Researcher: How does this antibody Fv sit on its target, a DUF2442 domain-containing protein from Bacillota?

Target: MEGRPITKVEPMENGMLQVTFDTGNFVTVDMKPRFTGFRFGALQHSDIWNSADTDGSFVHWYKSGCPAPVAELAYDEIMKMTLGKSY

Starting design: VH: EVKLQESGPGLVAPSQSLSITCTVSGFSLTSYNVNWVRQPPGKGLEWLGMIQSNDWEYYNSALKSRLSISKDNSKSQVFLKMNSLQTDDTARYYCARDTEYNYVYIMDYWGQGTSVTVSS VL: DIELTQSPASLAVSLGQRATISCRASKSLIEDDHNLLFWYQQKPGQPPKLLIYLASNRASGVPDRFWGSGSGTDFTLNIHPVEEEDAATYYCQHLLIAPVTFGAGTKLEIK

Modeller: All structures and binding effects here are computed and would need testing by experiment. Numbering runs sequentially along each chain; residues marked heavy or light are the binder's, and the rest are the target's.

The interface centres on F38, a loop residue surrounded by heavy W47, M50, Y58 and Y105 and light L95, A98 and V100. Heavy Q52, N54 and Y58 hydrogen-bond to the target backbone. Heavy W56 rests on A42, H45 and I48, heavy Y103 lies against R39 and E77, and light D32 forms a salt bridge with R34.

Researcher: What does light V100I in CDR-L3 do?

Modeller: Expected binding is about the same, so the start remains the working design. Isoleucine packs on F38 as valine does, apparently gaining little from its extra carbon. Heavy Y103 trades E77 for E72.

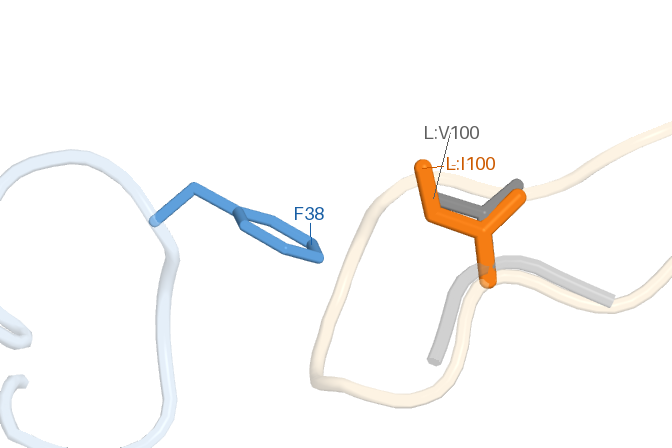
Light V100I beside target F38, with the old side chain gray, the new one orange and target residues blue. Each close-up shows one of several predicted models, with close polar atoms joined by dashes; the discussion ignores those that don't recur across predictions.

Researcher: And heavy Y58R with light D32P/L96M?

Modeller: That is expected to be a weaker binder, with no reliable pose. It removes the CDR-H2 ring against F38 and G41 and the CDR-L1 charge paired with R34, while light L96 only grazes G37. No mutation can be blamed individually.

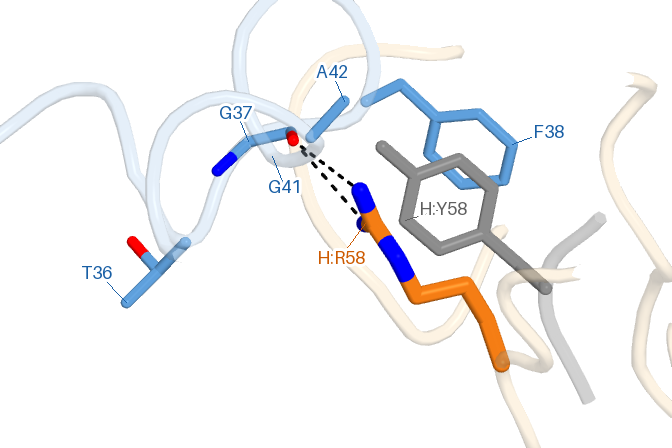
Heavy Y58R with target T36, G37, F38, G41 and A42.

Researcher: Heavy Y58E by itself?

Modeller: A far weaker binder is expected, and its placement is uncertain. Tyrosine packs on F38 and G41 and hydrogen-bonds to their backbone. Glutamate probably lacks the reach and flat surface to do both.

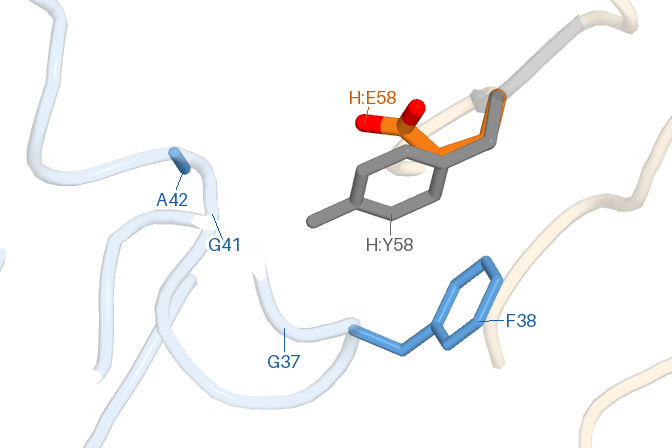
Heavy Y58E laid onto the earlier pose, with target G37, F38, G41 and A42.

Researcher: What about light V100Y?

Modeller: We expect a weaker binder, without a dependable pose. Since valine and isoleucine both fit against F38, tyrosine may be too bulky for the space.

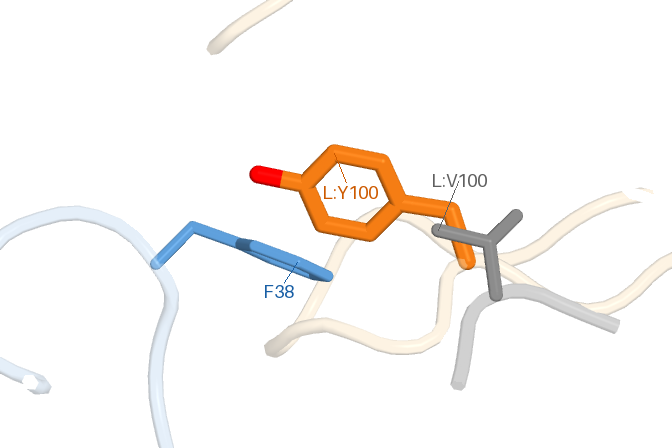
Light V100Y laid onto the earlier pose, with target F38.

Researcher: Heavy Y58V with light D32G/L95G?

Modeller: This variant is expected to be a much weaker binder, and no clear pose emerges. Smaller residues plausibly strip packing from around F38 while also giving up the R34 salt bridge.

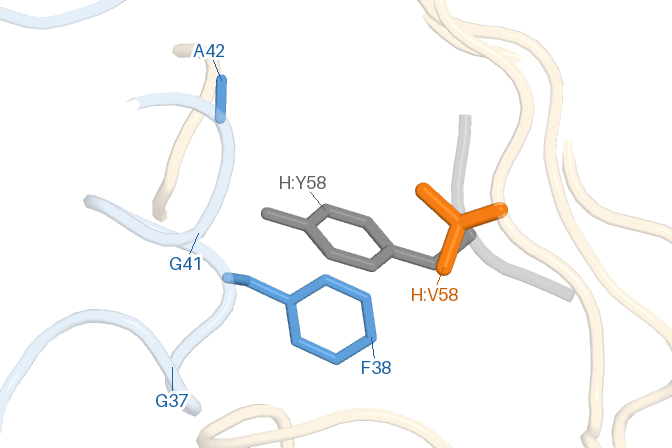
Heavy Y58V with target G37, F38, G41 and A42.

Researcher: How does heavy Y103S with light D32G fare?

Modeller: It is expected to be a weaker binder, its position unresolved. Serine cannot match the CDR-H3 ring's coverage of R39 and E77, and glycine has no charge for R34. Either loss could matter.

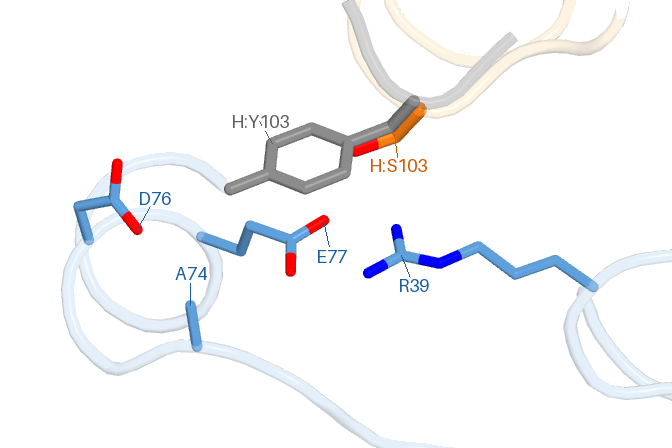
Heavy Y103S laid onto the earlier pose, with target R39, A74, D76 and E77.

Researcher: And heavy N54S/Y58F/Y103V?

Modeller: The expectation is a weaker binder, with no trustworthy pose. Phenylalanine keeps the ring but lacks the hydrogen-bonding hydroxyl, and the side chains facing V70 and R39 shrink. Their effects cannot be separated.

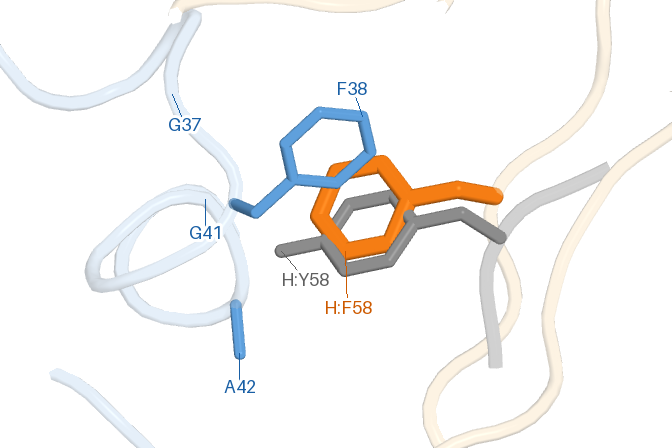
Heavy Y58F with target G37, F38, G41 and A42.

Researcher: What happens with heavy N54G in CDR-H2?

Modeller: It is expected to be a stronger binder and becomes the working design. Asparagine's packing and hydrogen bond at V70 give way to glancing contacts. However, heavy D55 gains a backbone hydrogen bond with K63 and packs on C66, and heavy Y103 gains a backbone hydrogen bond with R39. Glycine may let the loop settle more favorably.

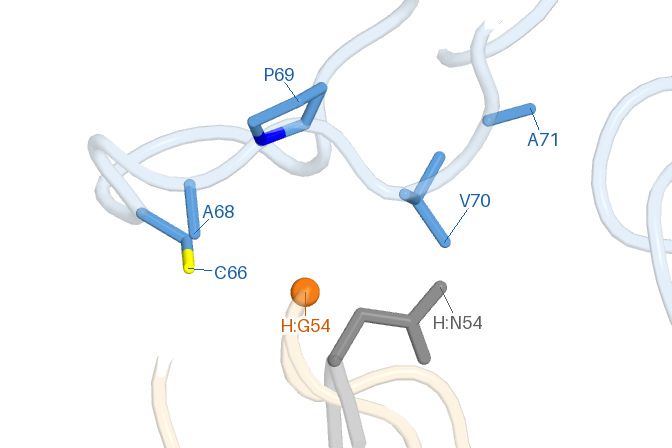
Heavy N54G with target C66, A68, P69, V70 and A71.

Researcher: Heavy Q52R on that background?

Modeller: We expect a far weaker binder. Arginine keeps glutamine's hydrogen bond to the F38 backbone, adds bonds to the R39 and V70 backbone, and packs on R39. These gains don't explain the result, though neighbouring positive charges might be costly.

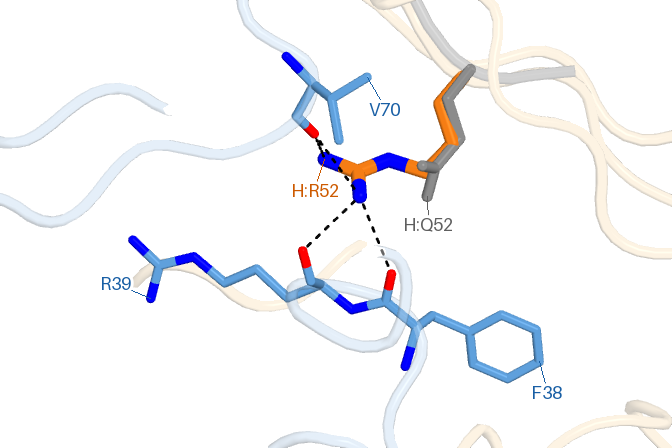
Heavy Q52R with target F38, R39 and V70.

Researcher: And heavy Q52R/G54A/N102E together?

Modeller: This combination is expected to be a stronger binder, and it is the new working design. Heavy R52 bonds to the V70 backbone instead of F38's, without packing on R39. Heavy A54 packs on V70 and makes a backbone hydrogen bond with K63, which heavy W56 now touches too, although heavy D55 leaves C66. Heavy E102 has no steady contact. Arginine's effect evidently depends on one or both accompanying mutations.

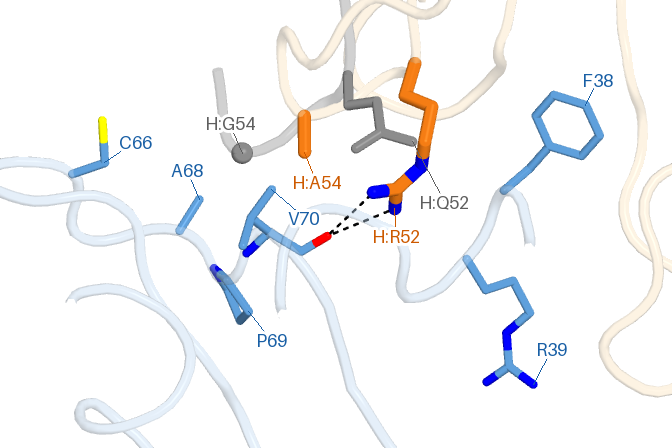
Heavy G54A/Q52R with target F38, R39, C66, A68, P69 and V70.

Researcher: What if heavy R52Q/A54N restores those starting residues?

Modeller: A weaker binder is expected. Their original bonds to F38 and V70 return, but heavy positions 54 and 55 lose their bonds to K63, and heavy Y58 stops packing on G41. Heavy E102 remains, so it alone doesn't account for the working design's advantage.

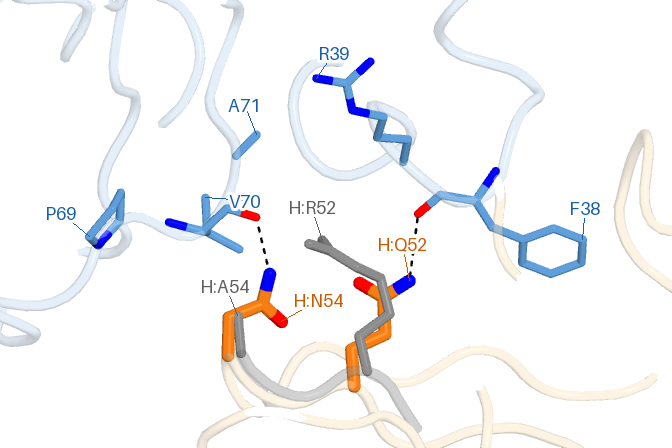
Heavy A54N/R52Q with target F38, R39, P69, V70 and A71.

Researcher: Heavy A54D with light I97L?

Modeller: That is expected to be a far weaker binder. Leucine still packs on T36, but aspartate only brushes K63, P69 and V70. Heavy D55 loses its K63 bond and heavy Y103 its D76 bond. A charge beside hydrophobic V70 is a plausible cause, though untested alone.

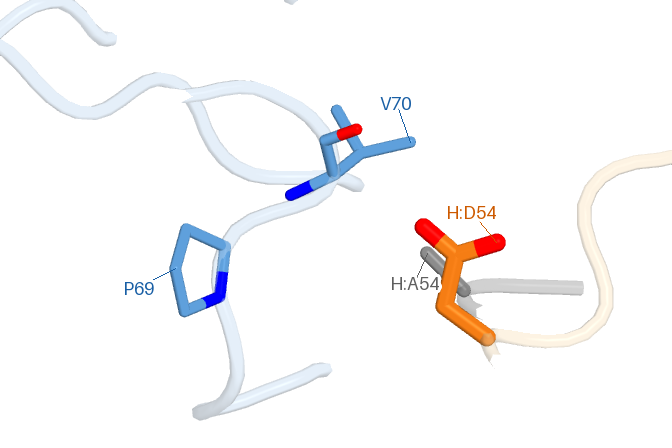
Heavy A54D with target P69 and V70.

Researcher: What about heavy Y103Q?

Modeller: The variant is expected to be a weaker binder. In the working design, tyrosine packs on R39, A74, D76 and E77 and hydrogen-bonds to D76. Glutamine keeps only R39 and E77, suggesting that the ring's breadth and reach matter.

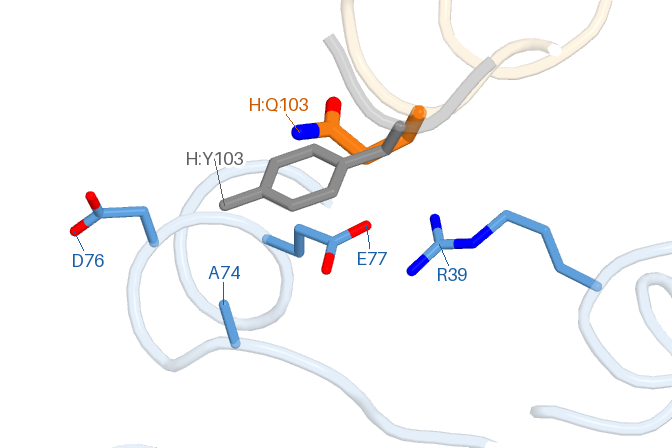
Heavy Y103Q with target R39, A74, D76 and E77.

Researcher: Heavy Y105Q with light L95K?

Modeller: Here we expect a weaker binder. Glutamine loses tyrosine's packing on F38 and R39. Lysine still touches F38 but brings charge into a hydrophobic cluster. Heavy A54's bond to K63 and heavy Y103's to D76 also go, so the disturbance seems to spread.

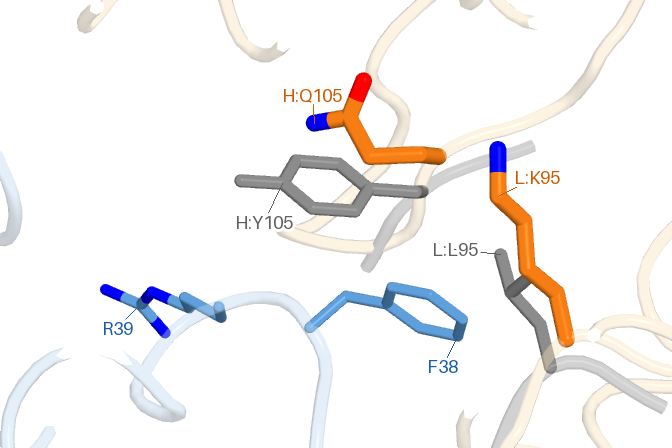
Heavy Y105Q and light L95K with target F38 and R39.

Researcher: And heavy Y58D?

Modeller: It is expected to be a much weaker binder. Short, charged aspartate makes no lasting contact, forfeiting tyrosine's hold on F38 and G41. Heavy A54 and W56 lose their K63 bond and packing, respectively. New bonds to the F38 backbone from heavy R52 and light L96 apparently cannot compensate.

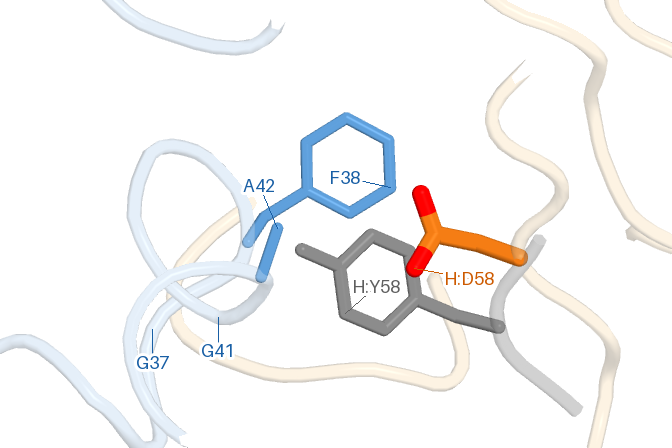
Heavy Y58D with target G37, F38, G41 and A42.

Researcher: What does heavy S53Y with light I97E give?

Modeller: A stronger binder is expected, so both join the working design. Tyrosine just grazes E72, where serine had no steady contact, and glutamate packs on T36 as isoleucine did. Heavy R52 adds a bond to the F38 backbone. That may help, but neither mutation can take sole credit.

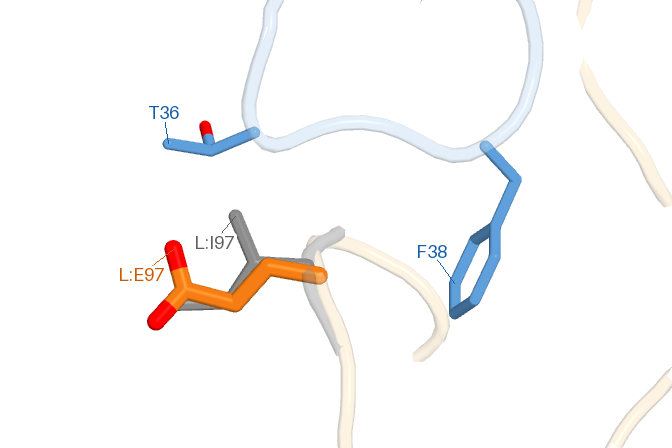
Light I97E with target T36 and F38.

Researcher: Heavy Y58M?

Modeller: This is expected to be a far weaker binder, with no settled pose. Methionine is hydrophobic but has neither ring nor hydroxyl, so hydrophobicity alone seems insufficient against F38 and G41.

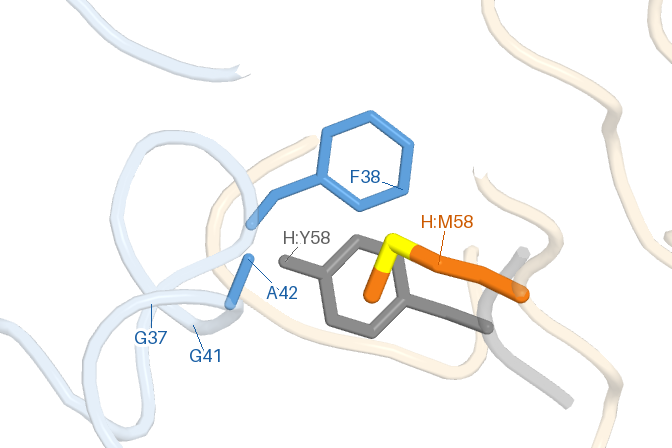
Heavy Y58M with target G37, F38, G41 and A42.

Researcher: Which design comes out best overall?

Modeller: The one carrying heavy Q52R/S53Y/N54A/N102E and light I97E. It is expected to be a far stronger binder than the start, and its predicted interface is confident.

Final design: VH: EVKLQESGPGLVAPSQSLSITCTVSGFSLTSYNVNWVRQPPGKGLEWLGMIRYADWEYYNSALKSRLSISKDNSKSQVFLKMNSLQTDDTARYYCARDTEYEYVYIMDYWGQGTSVTVSS VL: DIELTQSPASLAVSLGQRATISCRASKSLIEDDHNLLFWYQQKPGQPPKLLIYLASNRASGVPDRFWGSGSGTDFTLNIHPVEEEDAATYYCQHLLEAPVTFGAGTKLEIK

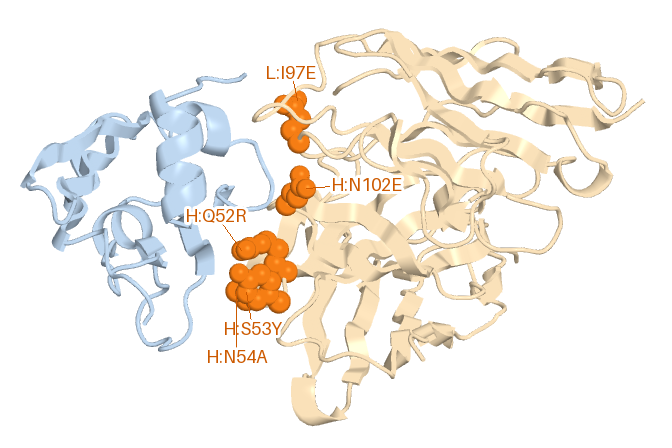
The final complex, with the target pale blue, the binder pale orange and side chains that differ from the start as orange spheres.

Researcher: So what does this target want from a binder?

Modeller: The predictions favor enclosing F38 with aromatic and hydrophobic side chains: heavy W47, M50, Y58 and Y105, and light L95, A98 and valine or isoleucine at 100. Heavy Y58 is especially sensitive, probably because it combines packing with hydrogen bonds to the target backbone. Heavy Y103 suits the patch from R39 to D76, and the best design retains heavy W56 against A42, H45 and I48 and light D32 opposite R34.

Near K63 and V70, they favor a small residue at heavy 54, with arginine at heavy 52 helpful only in company, here with heavy A54 and E102. Heavy Y53 and light E97 are supported as a pair. They argue against acidic residues or methionine at heavy 58, glutamine at heavy 103, tyrosine at light 100, and choosing a variant simply because it makes more contacts.